Q: The target is phosphoribosyl-AMP cyclohydrolase from Nitratidesulfovibrio vulgaris: MTAFVPDFGKAGGLVPAIAQDADTGEVLMMAWMNAEAFEMTLKTGEAHYFSRSRGRLWHKGGTSGHTQHIRAVRLDCDSDTILLLVEQRGGAACHEGYRSCFYREMKDGEVSICSPKVFDPKEVYK

The starting binder is an antibody Fv: VH: EVQLVQSGAEVKKPGSSVKVSCKASGGTVSSKMASWVRQAPGQGLEWMGVIYPIVDATNYAQKFQGRVTITADESTSTAYMELSSLRSEDTAVYYCARYVKDPKGKNYDYWGQGTLVTVSS VL: NFMLTQPHSVSESPGKTVTISCTRSSGNIGSMYVQWYQQRPGSAPTTVIYENDKRPSGVPDRFSGSIDSSSNSASLTISGLKTEDEADYYCQSGDESLFSYVFGGGTKLTVL

Backbone model:
Amino acid sequence: MTAFVPDFGKAGGLVPAIAQDADTGEVLMMAWMNAEAFEMTLKTGEAHYFSRSRGRLWHKGGTSGHTQHIRAVRLDCDSDTILLLVEQRGGAACHEGYRSCFYREMKDGEVSICSPKVFDPKEVYK
Amino acid sequence: EVQLVQSGAEVKKPGSSVKVSCKASGGTVSSKMASWVRQAPGQGLEWMGVIYPIVDATNYAQKFQGRVTITADESTSTAYMELSSLRSEDTAVYYCARYVKDPKGKNYDYWGQGTLVTVSS
Amino acid sequence: NFMLTQPHSVSESPGKTVTISCTRSSGNIGSMYVQWYQQRPGSAPTTVIYENDKRPSGVPDRFSGSIDSSSNSASLTISGLKTEDEADYYCQSGDESLFSYVFGGGTKLTVL
């Protein structure tokens, strides 16, 4: 257990973090964590990330109530990628209102929407 | 009002073990973390370890590795710290600190009243 | 790992302002949140600052916290000092490399 620490030293204090639906296995999003985001995630049981563009810690869904409740945390074999098994509150992980941020798919030369849209951003983020 | 209530003072012999409890009560409280900190007479605060019950993960200060066990029972909102192979230098007040949401939605550490453990022959 | 160094003691008169420093020996003070705890004689610690600069409900706004990257330190500032503020004060931060907690050695505040 004492060796279960992400290796924040490799990429300037950041590791990638993948949020996966704990019930369906659907990959919902990827973001970055610094050490503080990881600590806050464990302390609160709700996903926190580090915004590279804003340079600050970010409580996923803290304003909207669409939080990601932690069911389990996994590290990859090198401890430099975090997998969060989450319960996604509010139905959507994506700001655009889709269940998954990976809502566009290229297959057989075609682009299609492959994740349900569960809210309209214009109705939530006025 | 959130309160952390610890078990009562104990007198122990060298070589024995002690188990201290820390129950969160008052209001509606969901605790996600418990940390244990001790204070020897006249000394500062010394971190011993932490538990994150959400993932059942523990981490201990190297000084206590192999002698301390921290557990939690979420159904009773109670955390436990057990320290084995007690020595006279383990005489201290043992505190729990828990990351708890107050009525206004602010999350920070609350502290128990402390448990005096005296180790003497 | 690193140490958090605090002055052993500070003193100041009622009504004045005192600042207690907390200097991190290696790494960056801003990499993990800093907490400040007050411990009155014979009592358990209580949180007066969390997440670098936030106050728990019921802690007066004359208590403030700050981070200074240039000196690699955190500070607790108490303005309008009152005799009831006489206590020991501890800073605390996480150690991101060991996933553990570090406490400063504590500062005894005397209000003359």
């Amino acid at each position: 257990m004492t060796a279960f620490v992400p290796d924040f030293g490799k990429a300037g204090g950041l590791v990638p973090a993948i949020a996966q639906d704990a019930d369906t296995g659907e990959v919902l999003m990827m973001a970055w964590m610094n050490a503080e985001a990881f600590e806050m995630t464990l302390k609160t049981g709700e996903a926190h990330y580090f915004s590279r563009s804003r340079g600050r810690l970010w409580h996923k869904g803290g304003t909207s109530g669409h939080t990601q409740h932690i069911r389990a945390v996994r590290l990859d074999c090198d401890s430099d990628t975090i997998l969060l098994l989450v319960e996604q509150r509010g139905g959507a992980a994506c700001h655009e209102g889709y269940r998954s941020c990976f809502y566009r798919e290229m297959k057989d030369g075609e682009v299609s929407i492959c994740s349900p849209k569960v809210f309209d951003p214009k109705e939530v983020y006025k | 009002e959130v309160q952390l209530v610890q078990s009562g003072a104990e007198v122990k012999k060298p070589g024995s073990s002690v188990k201290v409890s820390c129950k969160a009560s008052g209001g509606t409280v969901s605790s996600k973390m418990a940390s244990w900190v001790r204070q020897a007479p006249g000394q500062g605060l010394e971190w011993m370890g932490v538990i994150y019950p959400i993932v059942d993960a523990t981490n201990y200060a190297q000084k206590f590795q192999g002698r301390v066990t921290i557990t939690a029972d979420e159904s009773t909102s109670t955390a436990y710290m057990e320290l084995s192979s007690l020595r006279s230098e383990d005489t201290a007040v043992y505190y729990c600190a828990r990351y708890v949401k107050d009525p206004k939605g602010k999350n920070y550490d609350y502290w128990g009243q402390g448990t005096l453990v005296t180790v003497s022959s | 790992n690193f140490m958090l160094t605090q002055p052993h003691s500070v003193s100041e008169s009622p009504g004045k302002t005192v600042t207690i420093s907390c200097t991190r020996s290696s790494g960056n003070i801003g990499s993990m949140y800093v907490q400040w705890y007050q411990q009155r004689p014979g009592s358990a610690p209580t949180t007066v600052i969390y997440e670098n600069d936030k106050r728990p409900s019921g802690v007066p706004d004359r208590f403030s916290g700050s981070i200074d990257s240039s000196s690699n330190s955190a500070s607790l500032t108490i303005s309008g000092l009152k005799t009831e503020d006489e206590a020991d004060y501890y800073c605390q931060s996480g150690d991101e490399s060991l996933f553990s907690y570090v406490f400063g050695g504590g500062t005894k505040l005397t209000v003359l």

Where do they meet?

A: Mainly along the target helix from Ala35 to Thr44, with Gly45, the N-terminal segment and nearby strands. All structures and binding outcomes here are computed, not measured. Numbering is sequential along each chain; binder residues are marked heavy or light, and the rest are the target's.

Q: Heavy Tyr99 rests on Met40 and Lys43, and light Ser31 grazes Glu36. What consequence do leucine and histidine in their respective places have?

A: Predicted binding becomes far weaker, with no reliable pose. Losing the aromatic ring may matter, but neither mutation is isolated.

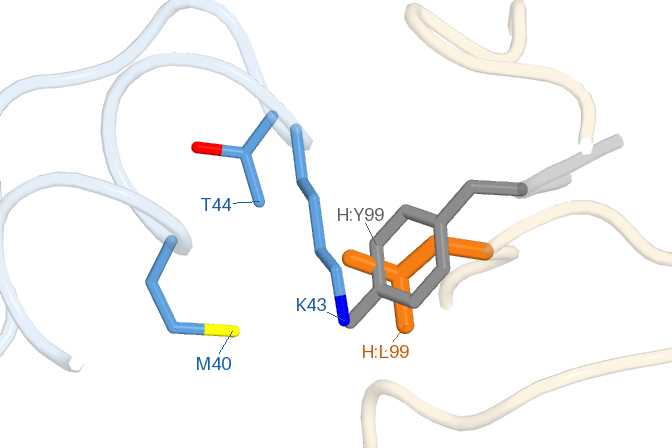
Leucine (orange) in place of heavy Tyr99 (gray), with target Met40, Lys43 and Thr44 (blue). Here and below, any dashes link polar atoms that lie close in one sampled model; the text counts only contacts that most of the models share.

Q: Heavy Tyr52 hydrogen-bonds to Glu39 and touches Leu42 and Lys43. Tell me if isoleucine there compromises binding, alongside tryptophan in place of light Ser97, which brushes Val5.

A: Yes, severely, in the prediction. No convincing pose emerges, perhaps because isoleucine lacks tyrosine's reach and hydroxyl.

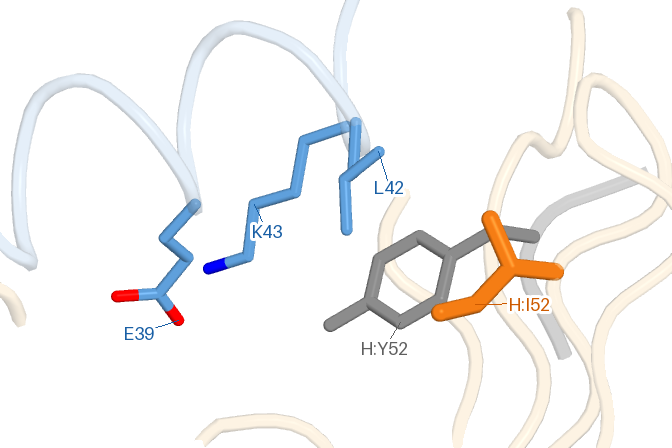
Isoleucine in place of heavy Tyr52, with Glu39, Leu42 and Lys43.

Q: What happens with glutamate in place of heavy Asp109, which has no stable contact, and proline in place of light Tyr33, whose backbone hydrogen-bonds to Glu36?

A: Predicted binding stays about level, so the baseline, the best design so far, stands. Proline touches Glu36 but cannot donate that bond, and heavy Tyr52 loses Glu39. Neither hydrogen bond seems indispensable.

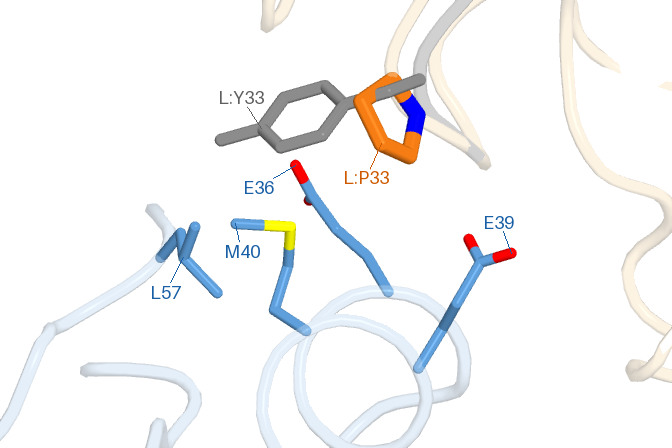
Proline in place of light Tyr33, with Glu36, Glu39, Met40 and Leu57.

Q: Tell me whether binding changes with phenylalanine in place of that same light Tyr33 and lysine in place of light Phe99, which lies against Val5, Phe38 and Leu42.

A: It seems to: modelled binding weakens greatly, and the pose is uncertain. That hydrophobic patch probably suits a charge poorly.

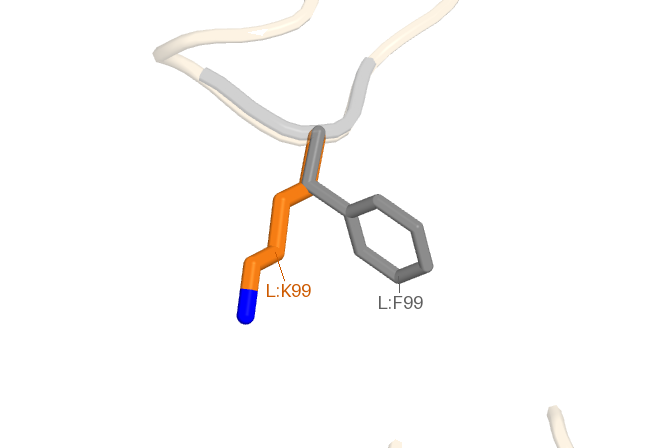
Lysine in place of light Phe99, with the old binder overlaid on the new pose.

Q: Tighter or looser with alanine in place of light Phe99 on that patch, and leucine in place of heavy Ile54, which touches Gly45 and Ile70?

A: Looser, as computed. Leucine keeps those contacts and adds Leu42, while alanine loses the patch, the likelier cause.

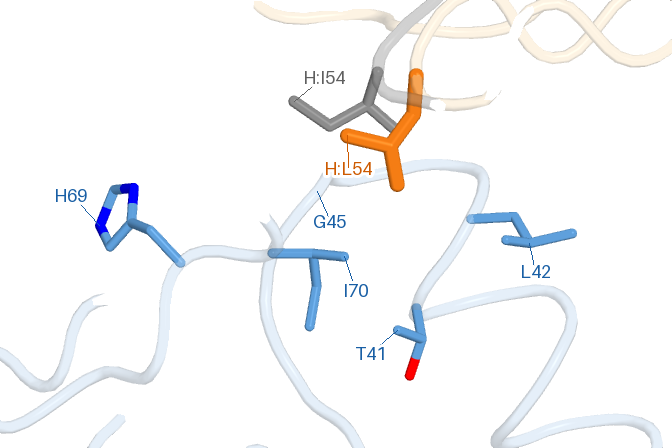
Leucine in place of heavy Ile54, with Leu42, Gly45 and Ile70.

Q: What follows from arginine in place of both heavy Lys32, against Lys43 and Thr44, and heavy Tyr52, the partner of Glu39?

A: Predicted binding becomes much weaker. No pose is dependable, though extra positive charge near Lys43 could be unfavorable.

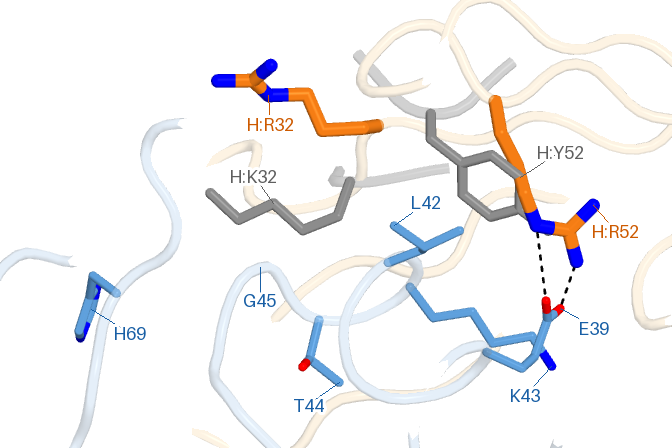
Arginines in place of heavy Tyr52 and heavy Lys32, with Glu39, Leu42, Lys43 and Thr44.

Q: Tell me if proline in place of that heavy Lys32 compromises binding, together with aspartate in place of light Glu96, which touches Ala35.

A: No, predicted binding is intact, and the baseline stays. Proline loses contact and aspartate only grazes Ala35. The old contacts may be minor, or offset by new ones with Met1 and Leu42.

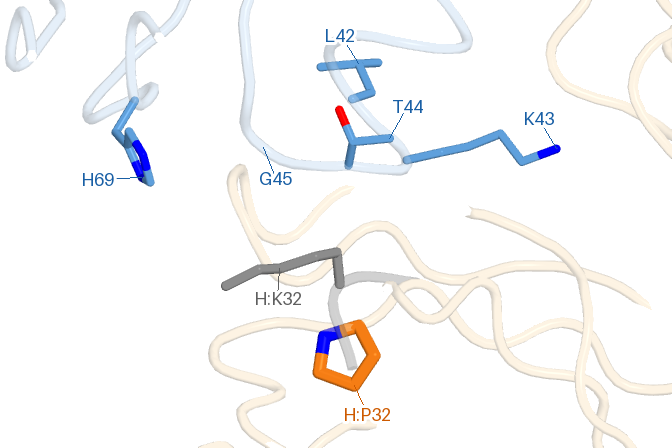
Proline in place of heavy Lys32, with Lys43 and Thr44.

Q: What happens with histidine in place of heavy Ile54, on Gly45 and Ile70, and methionine in place of heavy Tyr99, on Met40 and Lys43?

A: Binding is expected to stay level, so neither is kept. Histidine adds a hydrogen bond to Leu42's backbone, while methionine holds only Lys43. Gain and loss may cancel.

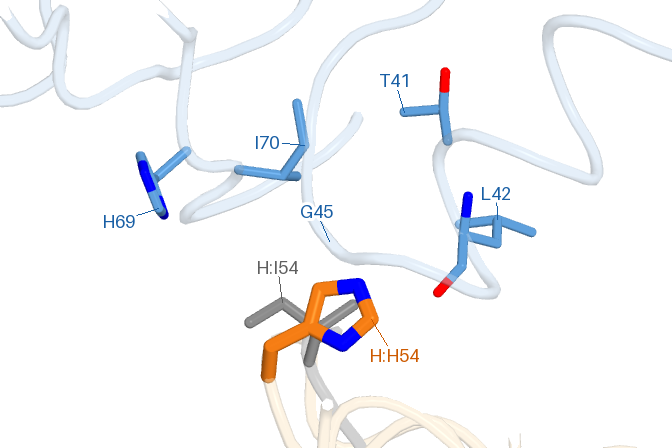
Histidine in place of heavy Ile54, with Leu42, Gly45 and Ile70.

Q: Tell me whether binding responds to aspartate in place of heavy Lys106, without stable contacts, and isoleucine in place of light Ser97, beside Val5.

A: It seems to: predicted binding improves, and this variant becomes the baseline. Isoleucine only brushes Val5, Phe8 and Gly9, and aspartate makes no lasting contact, so the contacts hardly explain the gain.

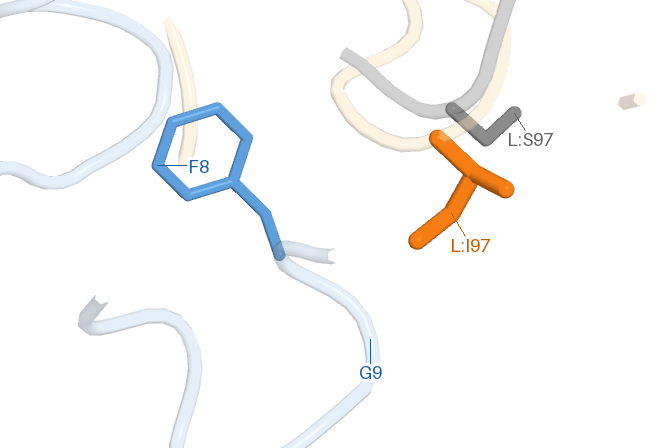
Isoleucine in place of light Ser97, with Phe8 and Gly9.

Q: Tighter or looser with tyrosine in place of heavy Lys32, now just grazing Lys43, and glycine in place of light Leu98, which grazes Val5?

A: Much looser, by prediction. Tyrosine meets Thr44, glycine loses contact, and heavy Tyr99 leaves Met40. Added bulk or a floppier loop might shift the fit.

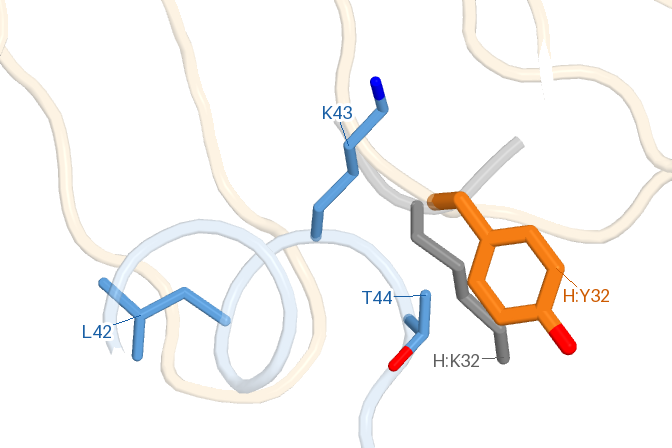
Tyrosine in place of heavy Lys32, with Leu42, Lys43 and Thr44.

Q: What comes of glutamate in place of heavy Met33, against Lys43, and tryptophan in place of heavy Thr58, whose backbone hydrogen-bonds to Met1's?

A: Computed binding becomes far weaker. Glutamate touches Lys43 without forming a salt bridge, tryptophan touches Met1 without the backbone bond, and heavy Tyr52 loses Glu39. Either mutation could be responsible.

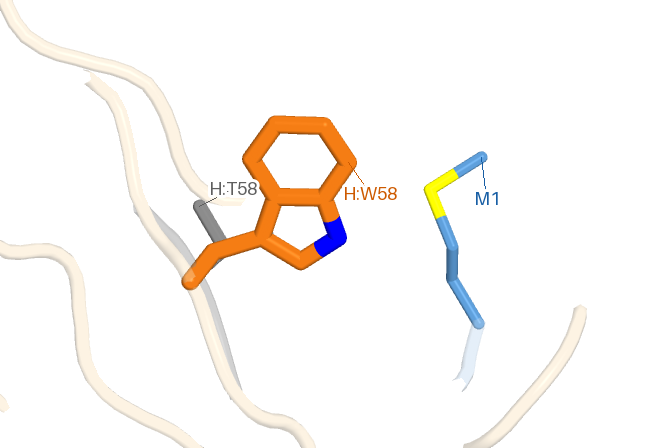
Tryptophan in place of heavy Thr58, with Met1.

Q: Heavy Tyr52 now touches Met1, Glu39, Leu42 and Lys43, and heavy Tyr99 still covers Met40 and Lys43. Tell me if asparagine and histidine in their respective places compromise binding.

A: Yes, predicted binding suffers greatly, with no trustworthy pose. Smaller polar side chains probably cover the helix poorly.

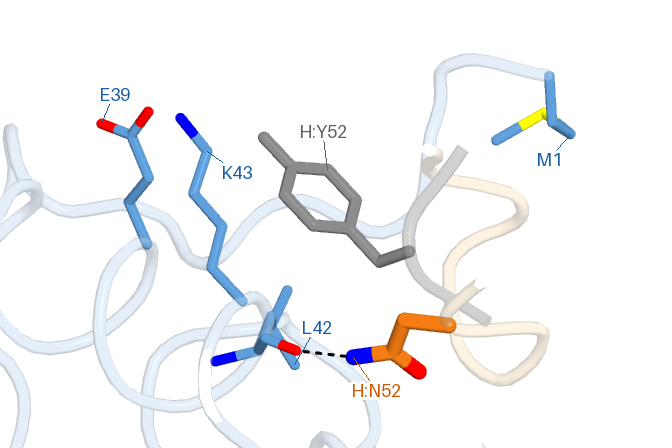
Asparagine in place of heavy Tyr52, with Met1, Glu39, Leu42 and Lys43.

Q: What happens with arginine in place of that heavy Tyr99 and valine in place of light Ile97, which skims Val5, Phe8 and Gly9?

A: Modelled binding deteriorates sharply. Valine grazes only Val5, and arginine sits close to Lys43, suggesting repulsion between like charges.

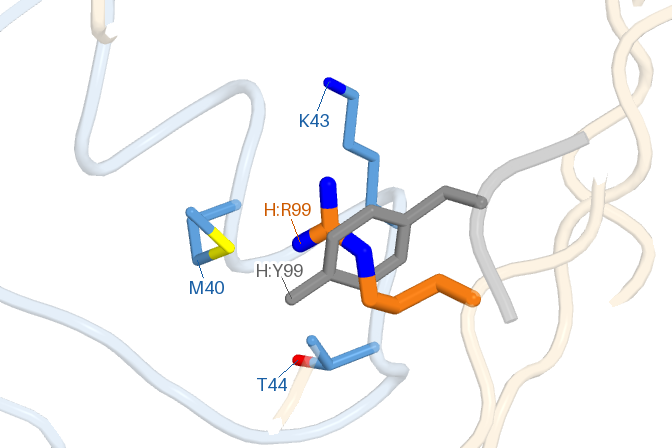
Arginine in place of heavy Tyr99, with Met40, Lys43 and Thr44.

Q: Light Met32 touches Ala35 and Glu36, and light Phe99 now touches Met1, Val5, Phe38, Glu39 and Leu42. Tell me whether arginine and leucine in their respective places affect binding.

A: They seem to: predicted binding improves slightly, and both join the baseline. Arginine keeps methionine's contacts and adds salt bridges to Glu36 and Glu39, while leucine retains Val5 and Phe38. The charge pairing plausibly outweighs the reduced packing.

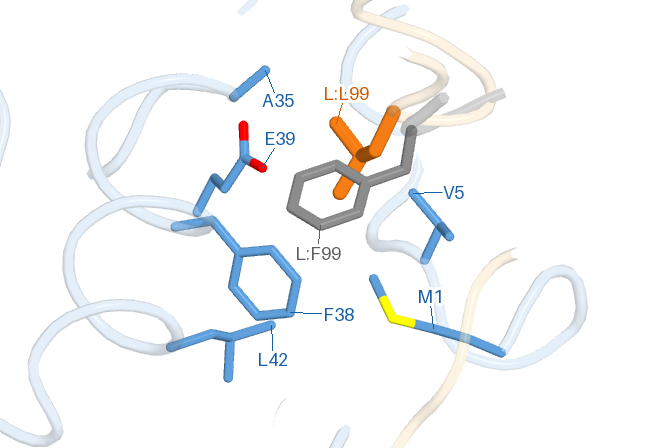
Leucine in place of light Phe99, with Val5, Phe38 and Leu42.

Q: Tighter or looser with leucine in place of heavy Pro53, which lacks stable contacts, and serine in place of light Ile97, now brushing Val5 and Gly9?

A: Slightly tighter, as modelled, and both carry forward. Leucine makes no lasting contact and the restored serine only grazes Val5, so the contacts leave this unexplained.

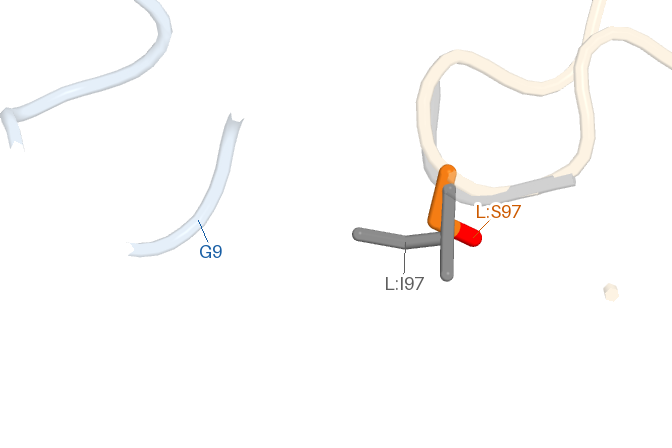
Serine in place of light Ile97, with Gly9.

Q: What is the consequence of serine in place of heavy Val29, without stable contacts, and proline in place of heavy Lys32, back against Lys43 and Thr44?

A: Essentially none is predicted, and the baseline stays. Proline keeps both contacts and serine gains none, again suggesting the lysine is dispensable.

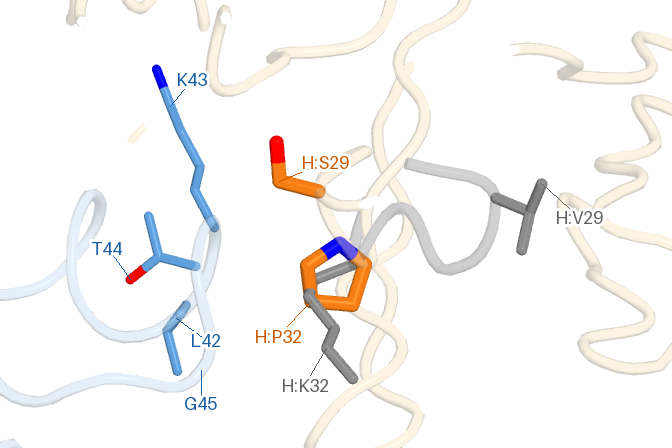
Proline in place of heavy Lys32 and serine in place of heavy Val29, with Lys43 and Thr44.

Q: Tell me if histidine in place of heavy Tyr52, still on Met1 and the helix, compromises binding alongside tryptophan in place of light Tyr33, on Glu36 and Leu57.

A: Yes, the predicted loss is large. Tryptophan preserves its position's contacts, whereas histidine keeps only Leu42, making it the likelier cause.

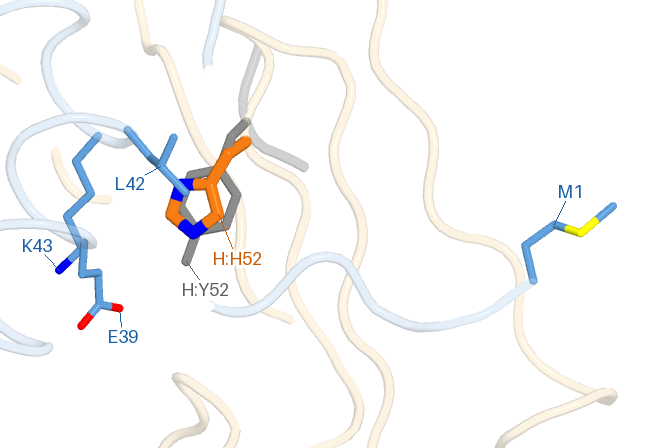
Histidine in place of heavy Tyr52, with Met1, Glu39, Leu42 and Lys43.

Q: What happens with asparagine in place of that heavy Tyr52 and leucine in place of heavy Thr58, Met1's backbone partner?

A: Binding is expected to deteriorate greatly. No clear pose emerges, and the missing tyrosine is again a plausible reason.

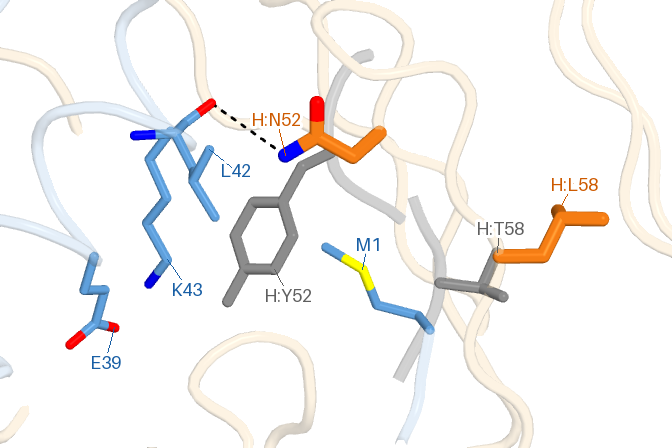
Asparagine in place of heavy Tyr52 and leucine in place of heavy Thr58, with Met1, Glu39, Leu42 and Lys43.

Q: Tell me whether binding shifts with tyrosine in place of heavy Lys32, on Lys43 and Thr44, and methionine in place of heavy Thr58, bonded to Met1.

A: It seems to: predicted binding weakens. Tyrosine touches only Thr44, and methionine loses Met1. Threonine's branched side chain may help position the backbone for that bond, though either mutation could account for the decline.

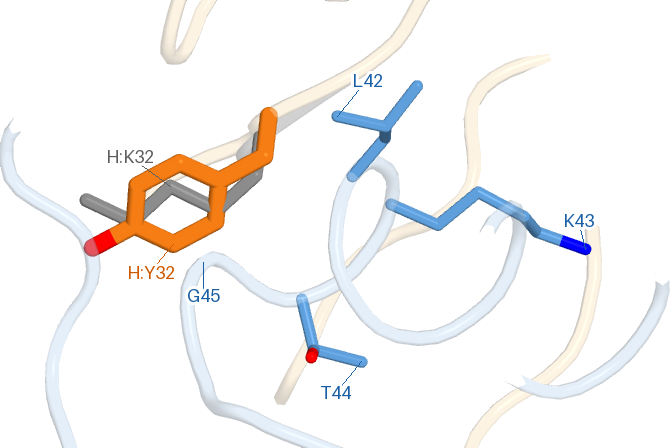
Tyrosine in place of heavy Lys32, with Leu42, Lys43, Thr44 and Gly45.

Q: Which design comes out best overall?

A: The one carrying heavy Leu53, heavy Asp106, light Arg32 and light Leu99: VH: EVQLVQSGAEVKKPGSSVKVSCKASGGTVSSKMASWVRQAPGQGLEWMGVIYLIVDATNYAQKFQGRVTITADESTSTAYMELSSLRSEDTAVYYCARYVKDPKGDNYDYWGQGTLVTVSS VL: NFMLTQPHSVSESPGKTVTISCTRSSGNIGSRYVQWYQQRPGSAPTTVIYENDKRPSGVPDRFSGSIDSSSNSASLTISGLKTEDEADYYCQSGDESLLSYVFGGGTKLTVL

It is predicted to bind far better than the start, with a confidently modelled interface.

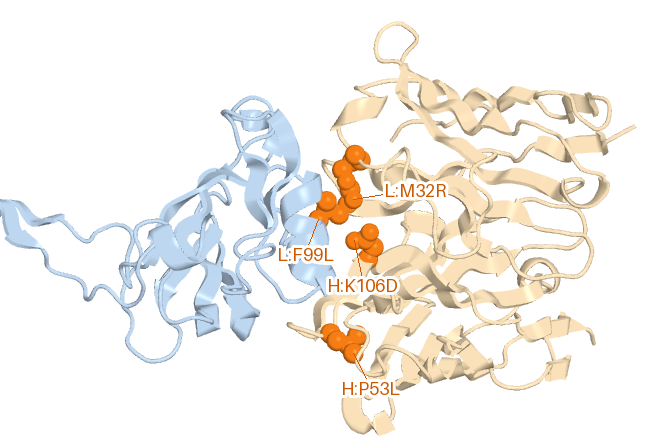
The final complex, with the target pale blue, the binder pale orange and the changed side chains as orange spheres.

Q: What does this target want from a binder?

A: The predictions favor tyrosines along the helix: heavy Tyr52 across Glu39, Leu42 and Lys43, and heavy Tyr99 on Met40, Lys43 and Thr44. They favor a positive side chain, light Arg32, by Glu36 and Glu39, and a sizeable hydrophobic one at light position 99, against Val5 and Phe38. Heavy Met33 and heavy Ile54 add packing, while light Tyr101 and the backbones of light Tyr33 and heavy Thr58 supply hydrogen bonds.

Because the mutations come in pairs, individual effects remain inferences. Still, the predictions argue against replacing heavy Tyr52 or heavy Thr58, and against tyrosine at heavy position 32. They also disfavor arginine at heavy position 99, beside Lys43, and lysine or alanine at light position 99, facing the hydrophobic patch.